Target, a DUF4158 domain-containing protein from Mycobacteriales (possibly one domain of it): MRELDQDELIDRWTLIGKEPELVATKRGAAKIGFALMLRFYTEKGRFPRGRSEIHDDAVEYVARQIGVDRTEIAFYDLPAAQARLTEPRSARRWAFVSAASPTPRL

Starting design, an 86-residue minibinder: MSLYDKFMKKFNKYFYLQGKRDENPEKKEEYDKRIKELKKELVEMAKEHGEELLEKYERTGFFYPDSPYQKEKKKLMEEIVKEAQQ

Modelled complex:
Amino acid sequence: MRELDQDELIDRWTLIGKEPELVATKRGAAKIGFALMLRFYTEKGRFPRGRSEIHDDAVEYVARQIGVDRTEIAFYDLPAAQARLTEPRSARRWAFVSAASPTPRL
Amino acid sequence: MSLYDKFMKKFNKYFYLQGKRDENPEKKEEYDKRIKELKKELVEMAKEHGEELLEKYERTGFFYPDSPYQKEKKKLMEEIVKEAQQ
């Protein structure tokens, strides 16, 4: 298994554009899982099939980037997100739900 | 990619490398060199728009008022912006 160099890590796992605002809508440890799924999907065009596709350094970088305590990393629920991602239509629904923030009504 | 996005990419790298330095004391000199270079670039980028960058970070960043990581990260950005004004 090749380790990511640090420049590649930052290029692939930094939230840009509207991504930080979208991650900010999630709570606690769910921010880590969501940010990981968002960046993985943006780079690969698909969701990961399991935790082993995401290097520990990427998880740590994303956690530091978004300000989540390292001890909370153990609580994010990637297996539940993966269960929803095992079906292509479910993956589209997951992405749609993540992008469908309430529009201001005023 | 906006100036804010470019700045935040370098700033996130700057913050991340400081943590890696603390975890890898045998590589301290290598990390210190990279961290110093990044700080110089960040200060230069912040010379004309530093206050705007900081205000945008506060509006759109990962805002947890009680997070020690967010407080530390914000202090570092404030230091860069203040140094850029000197």

The site was largely helical, comprising the target's N-terminal region (including Q6, D7, I10 and D11) and its stretch from D57 to G67. The starting binder met it with its first helix and parts of the other three. All structures and changes in binding described here were predicted, and none was measured.

Each step mutated the incumbent, the best design up to that point, and was compared with it. Target residues are identified as such; all others belong to the binder.

## Step 1: N12V/Y64R/S67K

N12V/Y64R/S67K was inferior by the score. N12 had rested against target Q65, while loop residues Y64 and S67 had hydrogen-bonded to the backbone of target G28 and G67, respectively. The variant could not be placed reliably, leaving the cause unresolved.

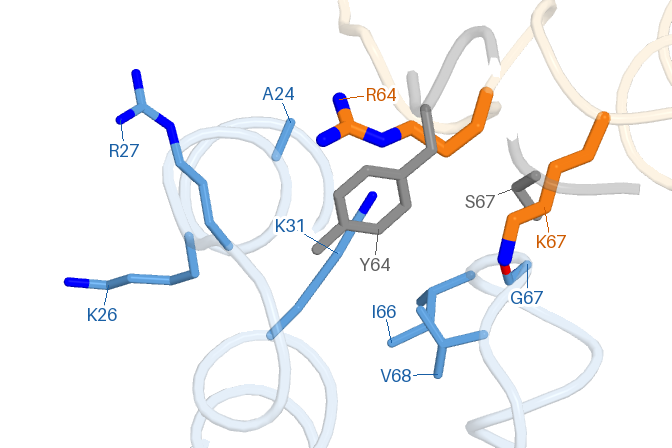
Y64R and S67K near target K31, G67 and V68, with old side chains gray, new ones orange and target residues blue. These views use one predicted model apiece and draw its polar contacts as dashes; the text counts only contacts that most of the models share.

## Step 2: F62S/Y69Q

F62S/Y69Q left predicted affinity about level, and the incumbent stayed. Neither residue at position 62 held a stable contact. Q69 gave up the tyrosine's packing against target G67, V68 and D69, suggesting that this aromatic contact was dispensable.

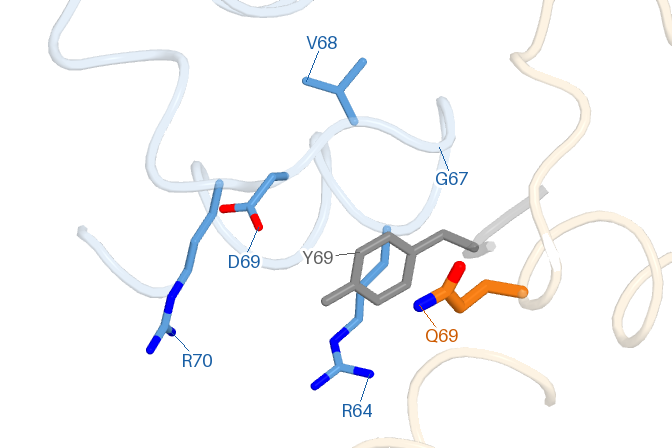
Y69Q beside target G67, V68 and D69.

## Step 3: K20D

Predicted affinity decreased with K20D. The first-helix lysine had formed a salt bridge with target E60; aspartate instead hydrogen-bonded to target Q6 in a shifted pose. A negative charge probably suited this acidic patch poorly.

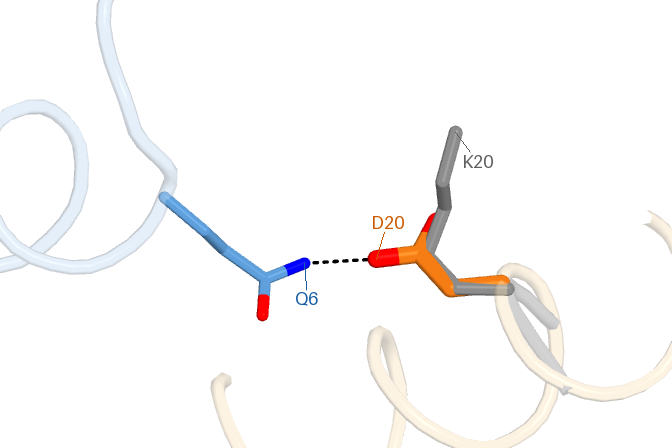
K20D and target Q6, with the old binder laid onto the new pose.

## Step 4: Y31N/G61V/F62P

Y31N/G61V/F62P scored as inferior and gave no dependable pose. Of the original residues, only Y31, in the second helix, had a stable contact, a hydrogen bond to target Q6. Proline may also have distorted the third helix.

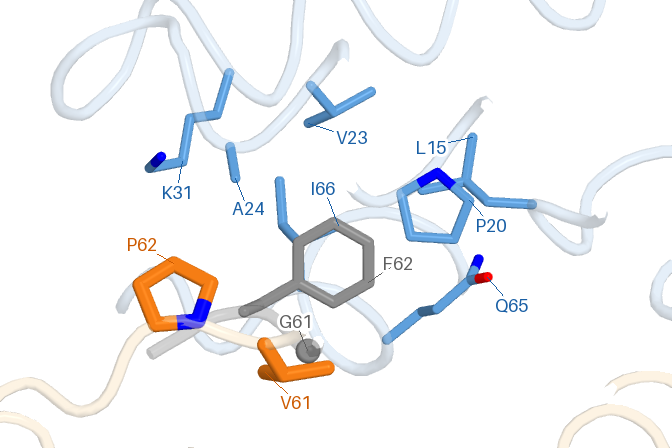
F62P and G61V overlaid on the earlier pose, near target P20, V23 and K31.

## Step 5: Y16I/Y31F

Y16I/Y31F sharply decreased predicted affinity, and the binder's placement became uncertain. Isoleucine removed the first-helix ring that had lain against target L9, Y61 and R64, while phenylalanine lacked the hydroxyl for bonding to target Q6. Either loss could have mattered.

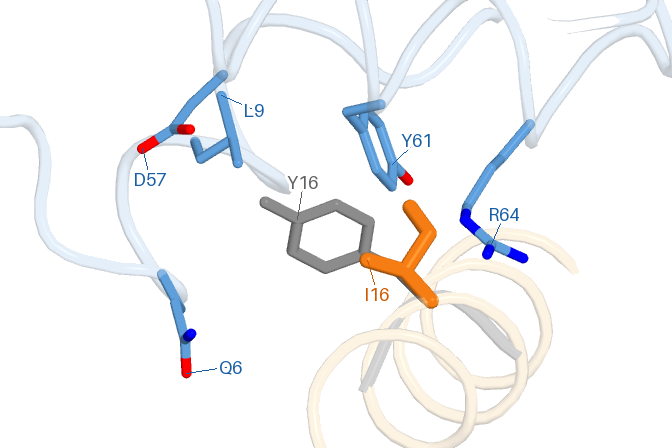
Y16I overlaid on the earlier pose, near target L9, Y61 and R64.

## Step 6: G19R/S67T/Y69E

G19R/S67T/Y69E was superior by the score and became the incumbent. In a shifted pose, R19 lay against target R64, which glycine had only grazed, and E69 formed a salt bridge with the same arginine. T67 lost the serine's backbone hydrogen bond, while F62 gained contact with target K31. Engaging target R64 plausibly helped, although no mutation was tested alone.

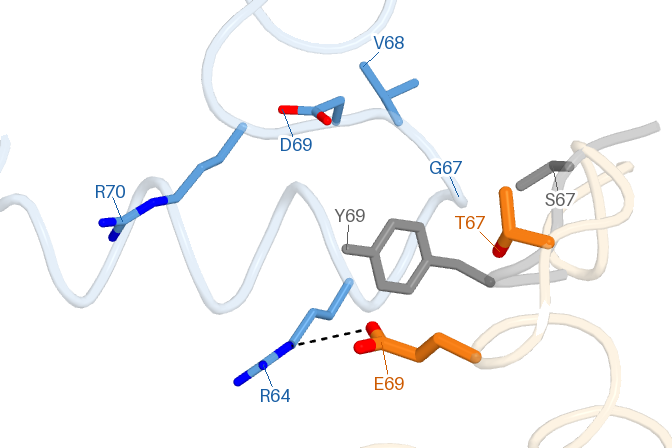
Y69E and S67T near target R64, G67 and V68.

## Step 7: K9E/Y16E/F62P

Predicted affinity fell steeply with K9E/Y16E/F62P, and no reliable pose emerged. K9E reversed a charge paired with target D11. The other mutations removed two rings: Y16 from target L9 and Y61, and F62 from a patch including target L15, V23 and I66.

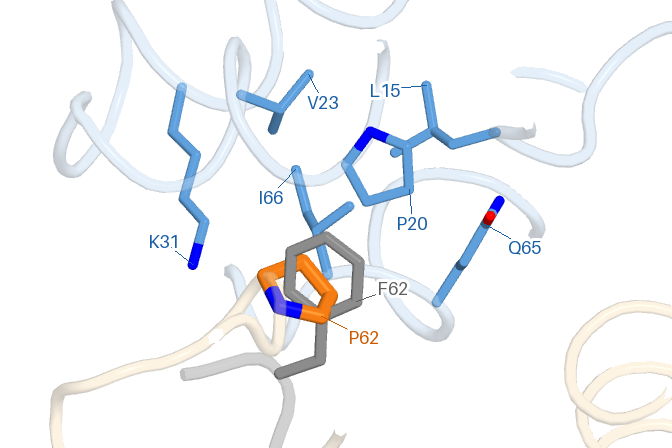
F62P overlaid on the earlier pose, near target L15, V23 and I66.

## Step 8: Y31G

By the score, Y31G was inferior. The hydrogen bond to target Q6 disappeared, the pose moved, and N12 and F62 lost some packing. Besides removing a contact, glycine may have loosened the second helix.

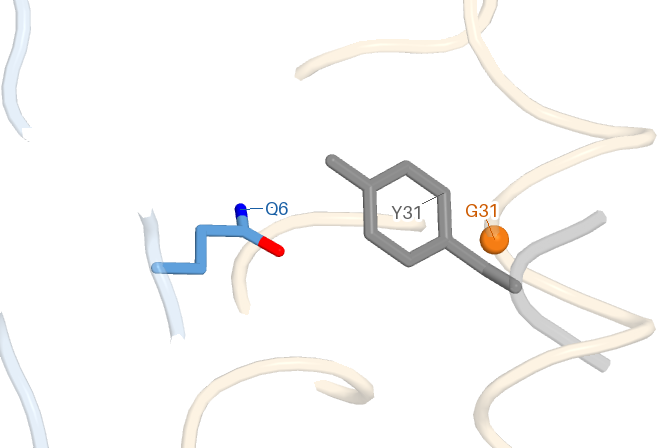
Y31G and target Q6.

## Step 9: D5N/E23R

D5N/E23R was far inferior by the score, with no trustworthy pose. D5 had touched target I16 and hydrogen-bonded to the backbone of target G17. E23 had sat near target E60 but paired with target R64, which an arginine might repel.

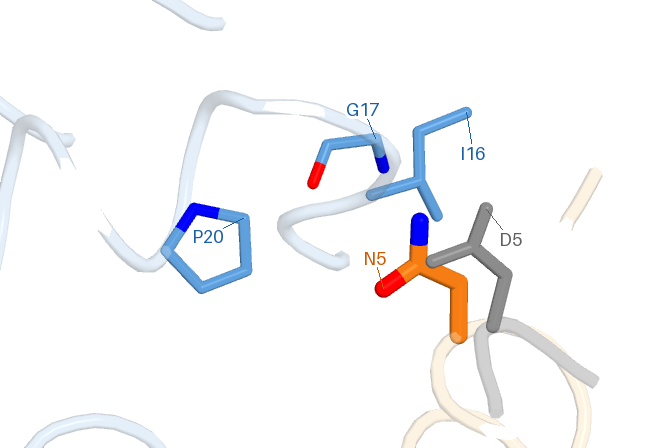
D5N overlaid on the earlier pose, near target I16, G17 and P20.

## Step 10: F15H/Y31Q

A large decrease in predicted affinity followed F15H/Y31Q. F15 had only brushed target R64, and neither new residue held a contact, so the bond from position 31 to target Q6 was lost. As the binder shifted, R19 stopped packing against target R64 but remained near its like charge, a potentially repulsive arrangement.

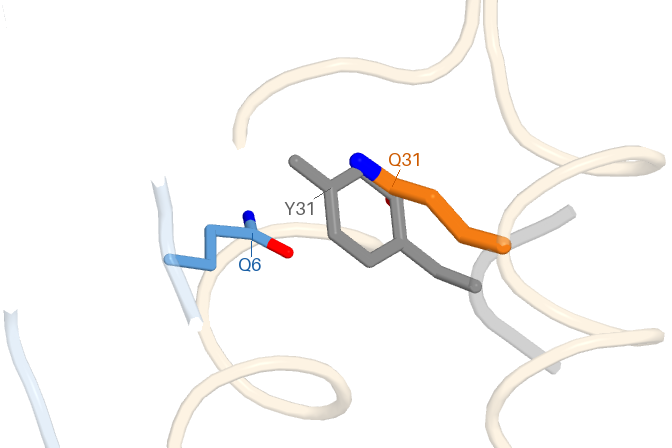
Y31Q and target Q6.

## Step 11: Q18K

Q18K increased predicted affinity and was carried forward. Neither side chain at this first-helix position engaged the target consistently, so the effect was probably indirect, perhaps through attraction to the acidic surface. N12 gained hydrogen bonds to target Y61 and Q65, although Y31 lost its bond to target Q6.

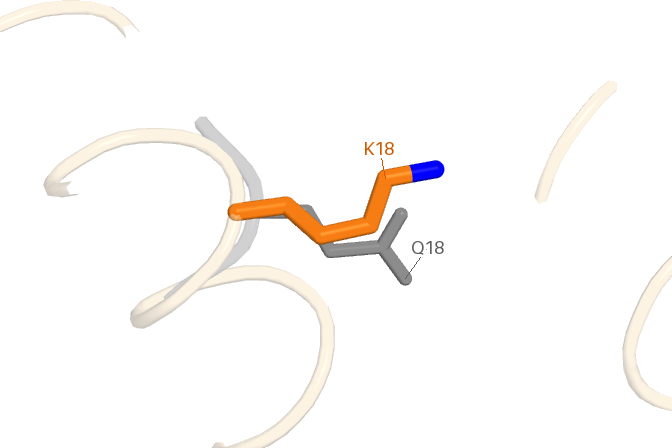
Q18K, with no target residue close enough to be drawn.

## Step 12: N12T/T60W/E69W

N12T/T60W/E69W proved far inferior by the score. T12 touched target I10 in place of the asparagine's hydrogen bonds, and W69 lay against target R64 without a salt bridge. W60 reached target G17, K18 and E21, but the pose shifted and K9 lost its salt bridge to target D11. The added aromatic surface apparently did not compensate.

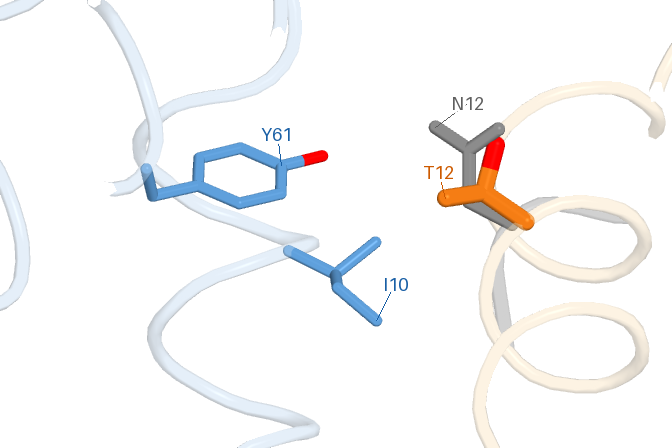
N12T near target I10 and Y61, with the old binder laid onto the new pose.

## Step 13: N24L/Q70E

With N24L/Q70E, predicted affinity dropped substantially. Loop position 24 had no stable contact in either form, while E70, in the fourth helix, lost the glutamine's packing against target G67. The binder moved, again breaking the salt bridge between K9 and target D11.

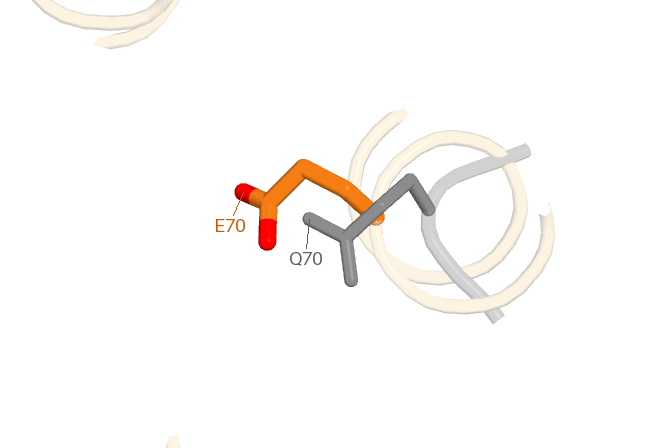
Q70E, with the old binder laid onto the new pose and no target residue close enough to be drawn.

## Step 14: E69I/Q70M

E69I/Q70M was superior by the score and replaced the incumbent. I69 only skimmed target R64, giving up the salt bridge, and M70 kept the contact with target G67. N12 lost its hydrogen bonds, but Y16 gained packing against target I10 and Y61 and a hydrogen bond to target D57. Better seating of that ring may have explained the gain.

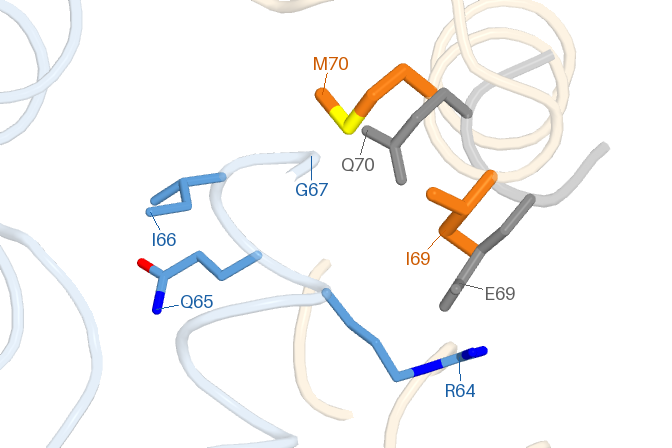
Q70M and E69I near target R64 and G67.

## Step 15: I69E

The reversion I69E decreased predicted affinity. The salt bridge to target R64 returned, but Y16 lost its new contacts with target I10, D57 and Y61. Isoleucine was therefore preferred alongside M70, possibly because the ion pair drew the binder into a less favorable fit.

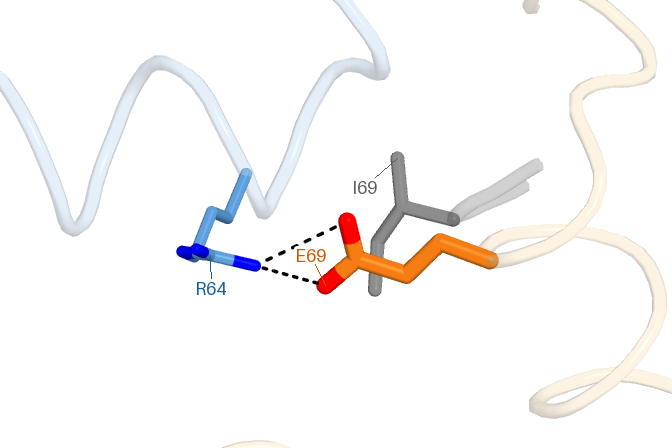
I69E and target R64.

## Step 16: Y4F/L17F/K71R

Y4F/L17F/K71R was markedly inferior by the score, and its pose was uncertain. Y4 and K71 had made no lasting contacts, and L17 had only edged target Q6. The contacts did not explain so large a loss.

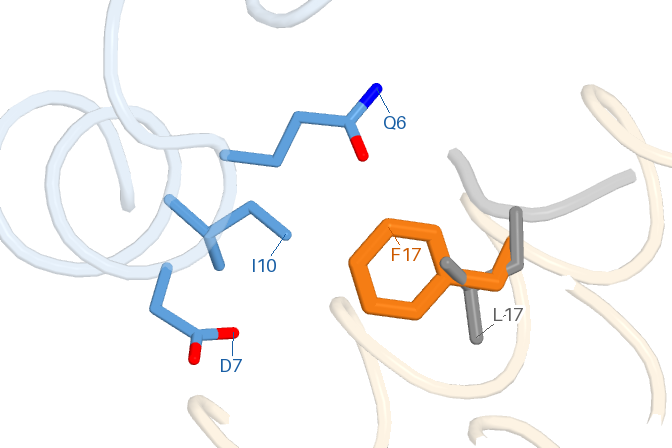
L17F near target Q6, D7 and I10.

## Step 17: K9R

K9R caused a large decrease in predicted affinity and left no credible pose. Lysine had paired with target D11 and rested against target T14. Since the charge was conserved, arginine's broader guanidinium group probably fitted this spot poorly.

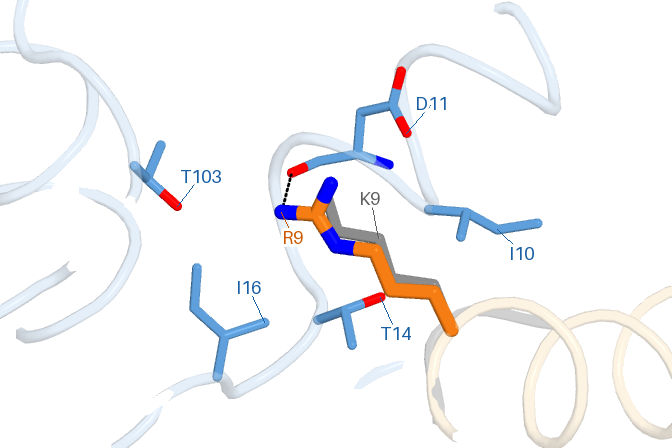
K9R near target I10, D11 and T14.

## Step 18: G61I

Predicted affinity was essentially unchanged by G61I, which was not adopted. Neither residue at this third-helix position held a target contact. Nearby, Y64 and T67 gained hydrogen bonds to the backbone of target P20 and G67, respectively, without evident benefit.

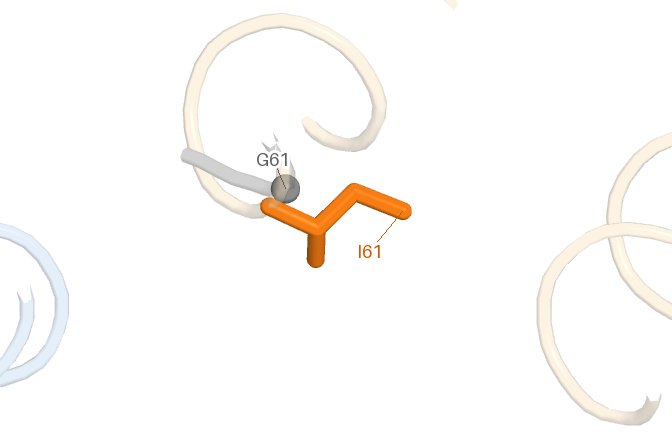
G61I, with no target residue close enough to be drawn.

## Step 19: K13N/Y16W

K13N/Y16W scored as far inferior. N13 still touched target I10 but exchanged the salt bridge to target D7 for a hydrogen bond to target Q6. W16 packed broadly, yet lacked the tyrosine's hydrogen bond to target D57, and R19 and K20 lost their salt bridges to that aspartate. These polar losses probably outweighed the packing.

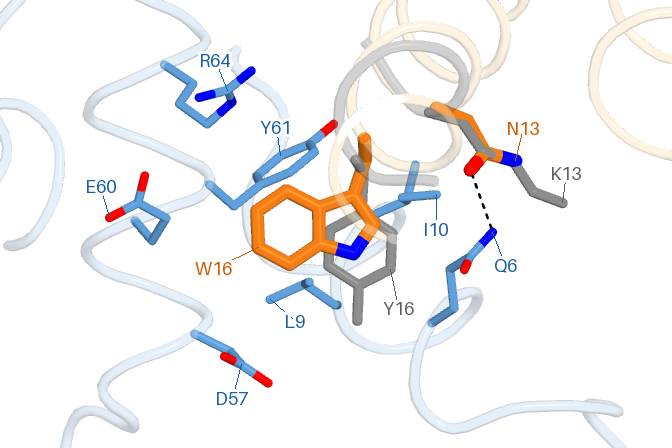
Y16W and K13N near target Q6, I10, D57 and Y61.

## Final design and site preferences

The best design, from step 14, carried Q18K/G19R/S67T/Y69I/Q70M. It was far superior to the start by the score, and its interface was predicted with confidence.

Final sequence: MSLYDKFMKKFNKYFYLKRKRDENPEKKEEYDKRIKELKKELVEMAKEHGEELLEKYERTGFFYPDTPIMKEKKKLMEEIVKEAQQ

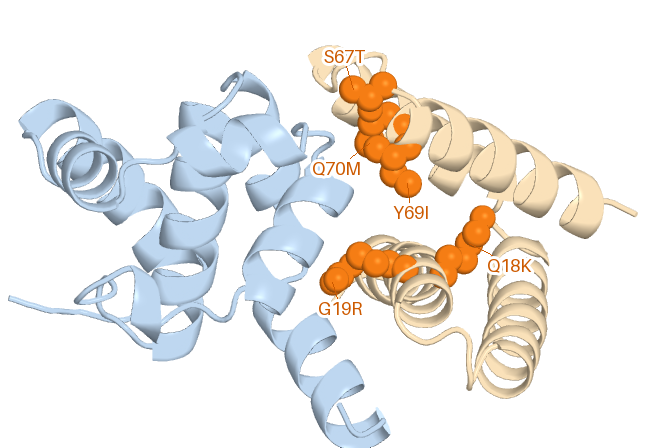
The final complex, target pale blue and binder pale orange, with side chains that differ from the start as orange spheres.

The predictions favored a first helix presenting positive charges to the target's aspartates: K9 to target D11, K13 to target D7, and R19 and K20 to target D57. Lysine at position 18 also helped, without direct contact. Among these, Y16 supplied a ring for target I10 and Y61 and a hydroxyl for target D57; every variant replacing it scored far lower, though each carried other mutations.

Around this center, the favored design kept small polar residues at D5 and N12, against target G17 and Q65, respectively, and hydrogen-bond donors Y31 and R34 at target Q6. In the fourth helix, K73 bonded to the backbone of target R64 and Q65, and the predictions favored nonpolar I69 paired with M70.

The predictions argued against arginine at position 9, aspartate at 20, glycine at 31 and, alongside M70, glutamate at 69. An added salt bridge or larger ring was not favored where it came at the expense of the first helix's contacts.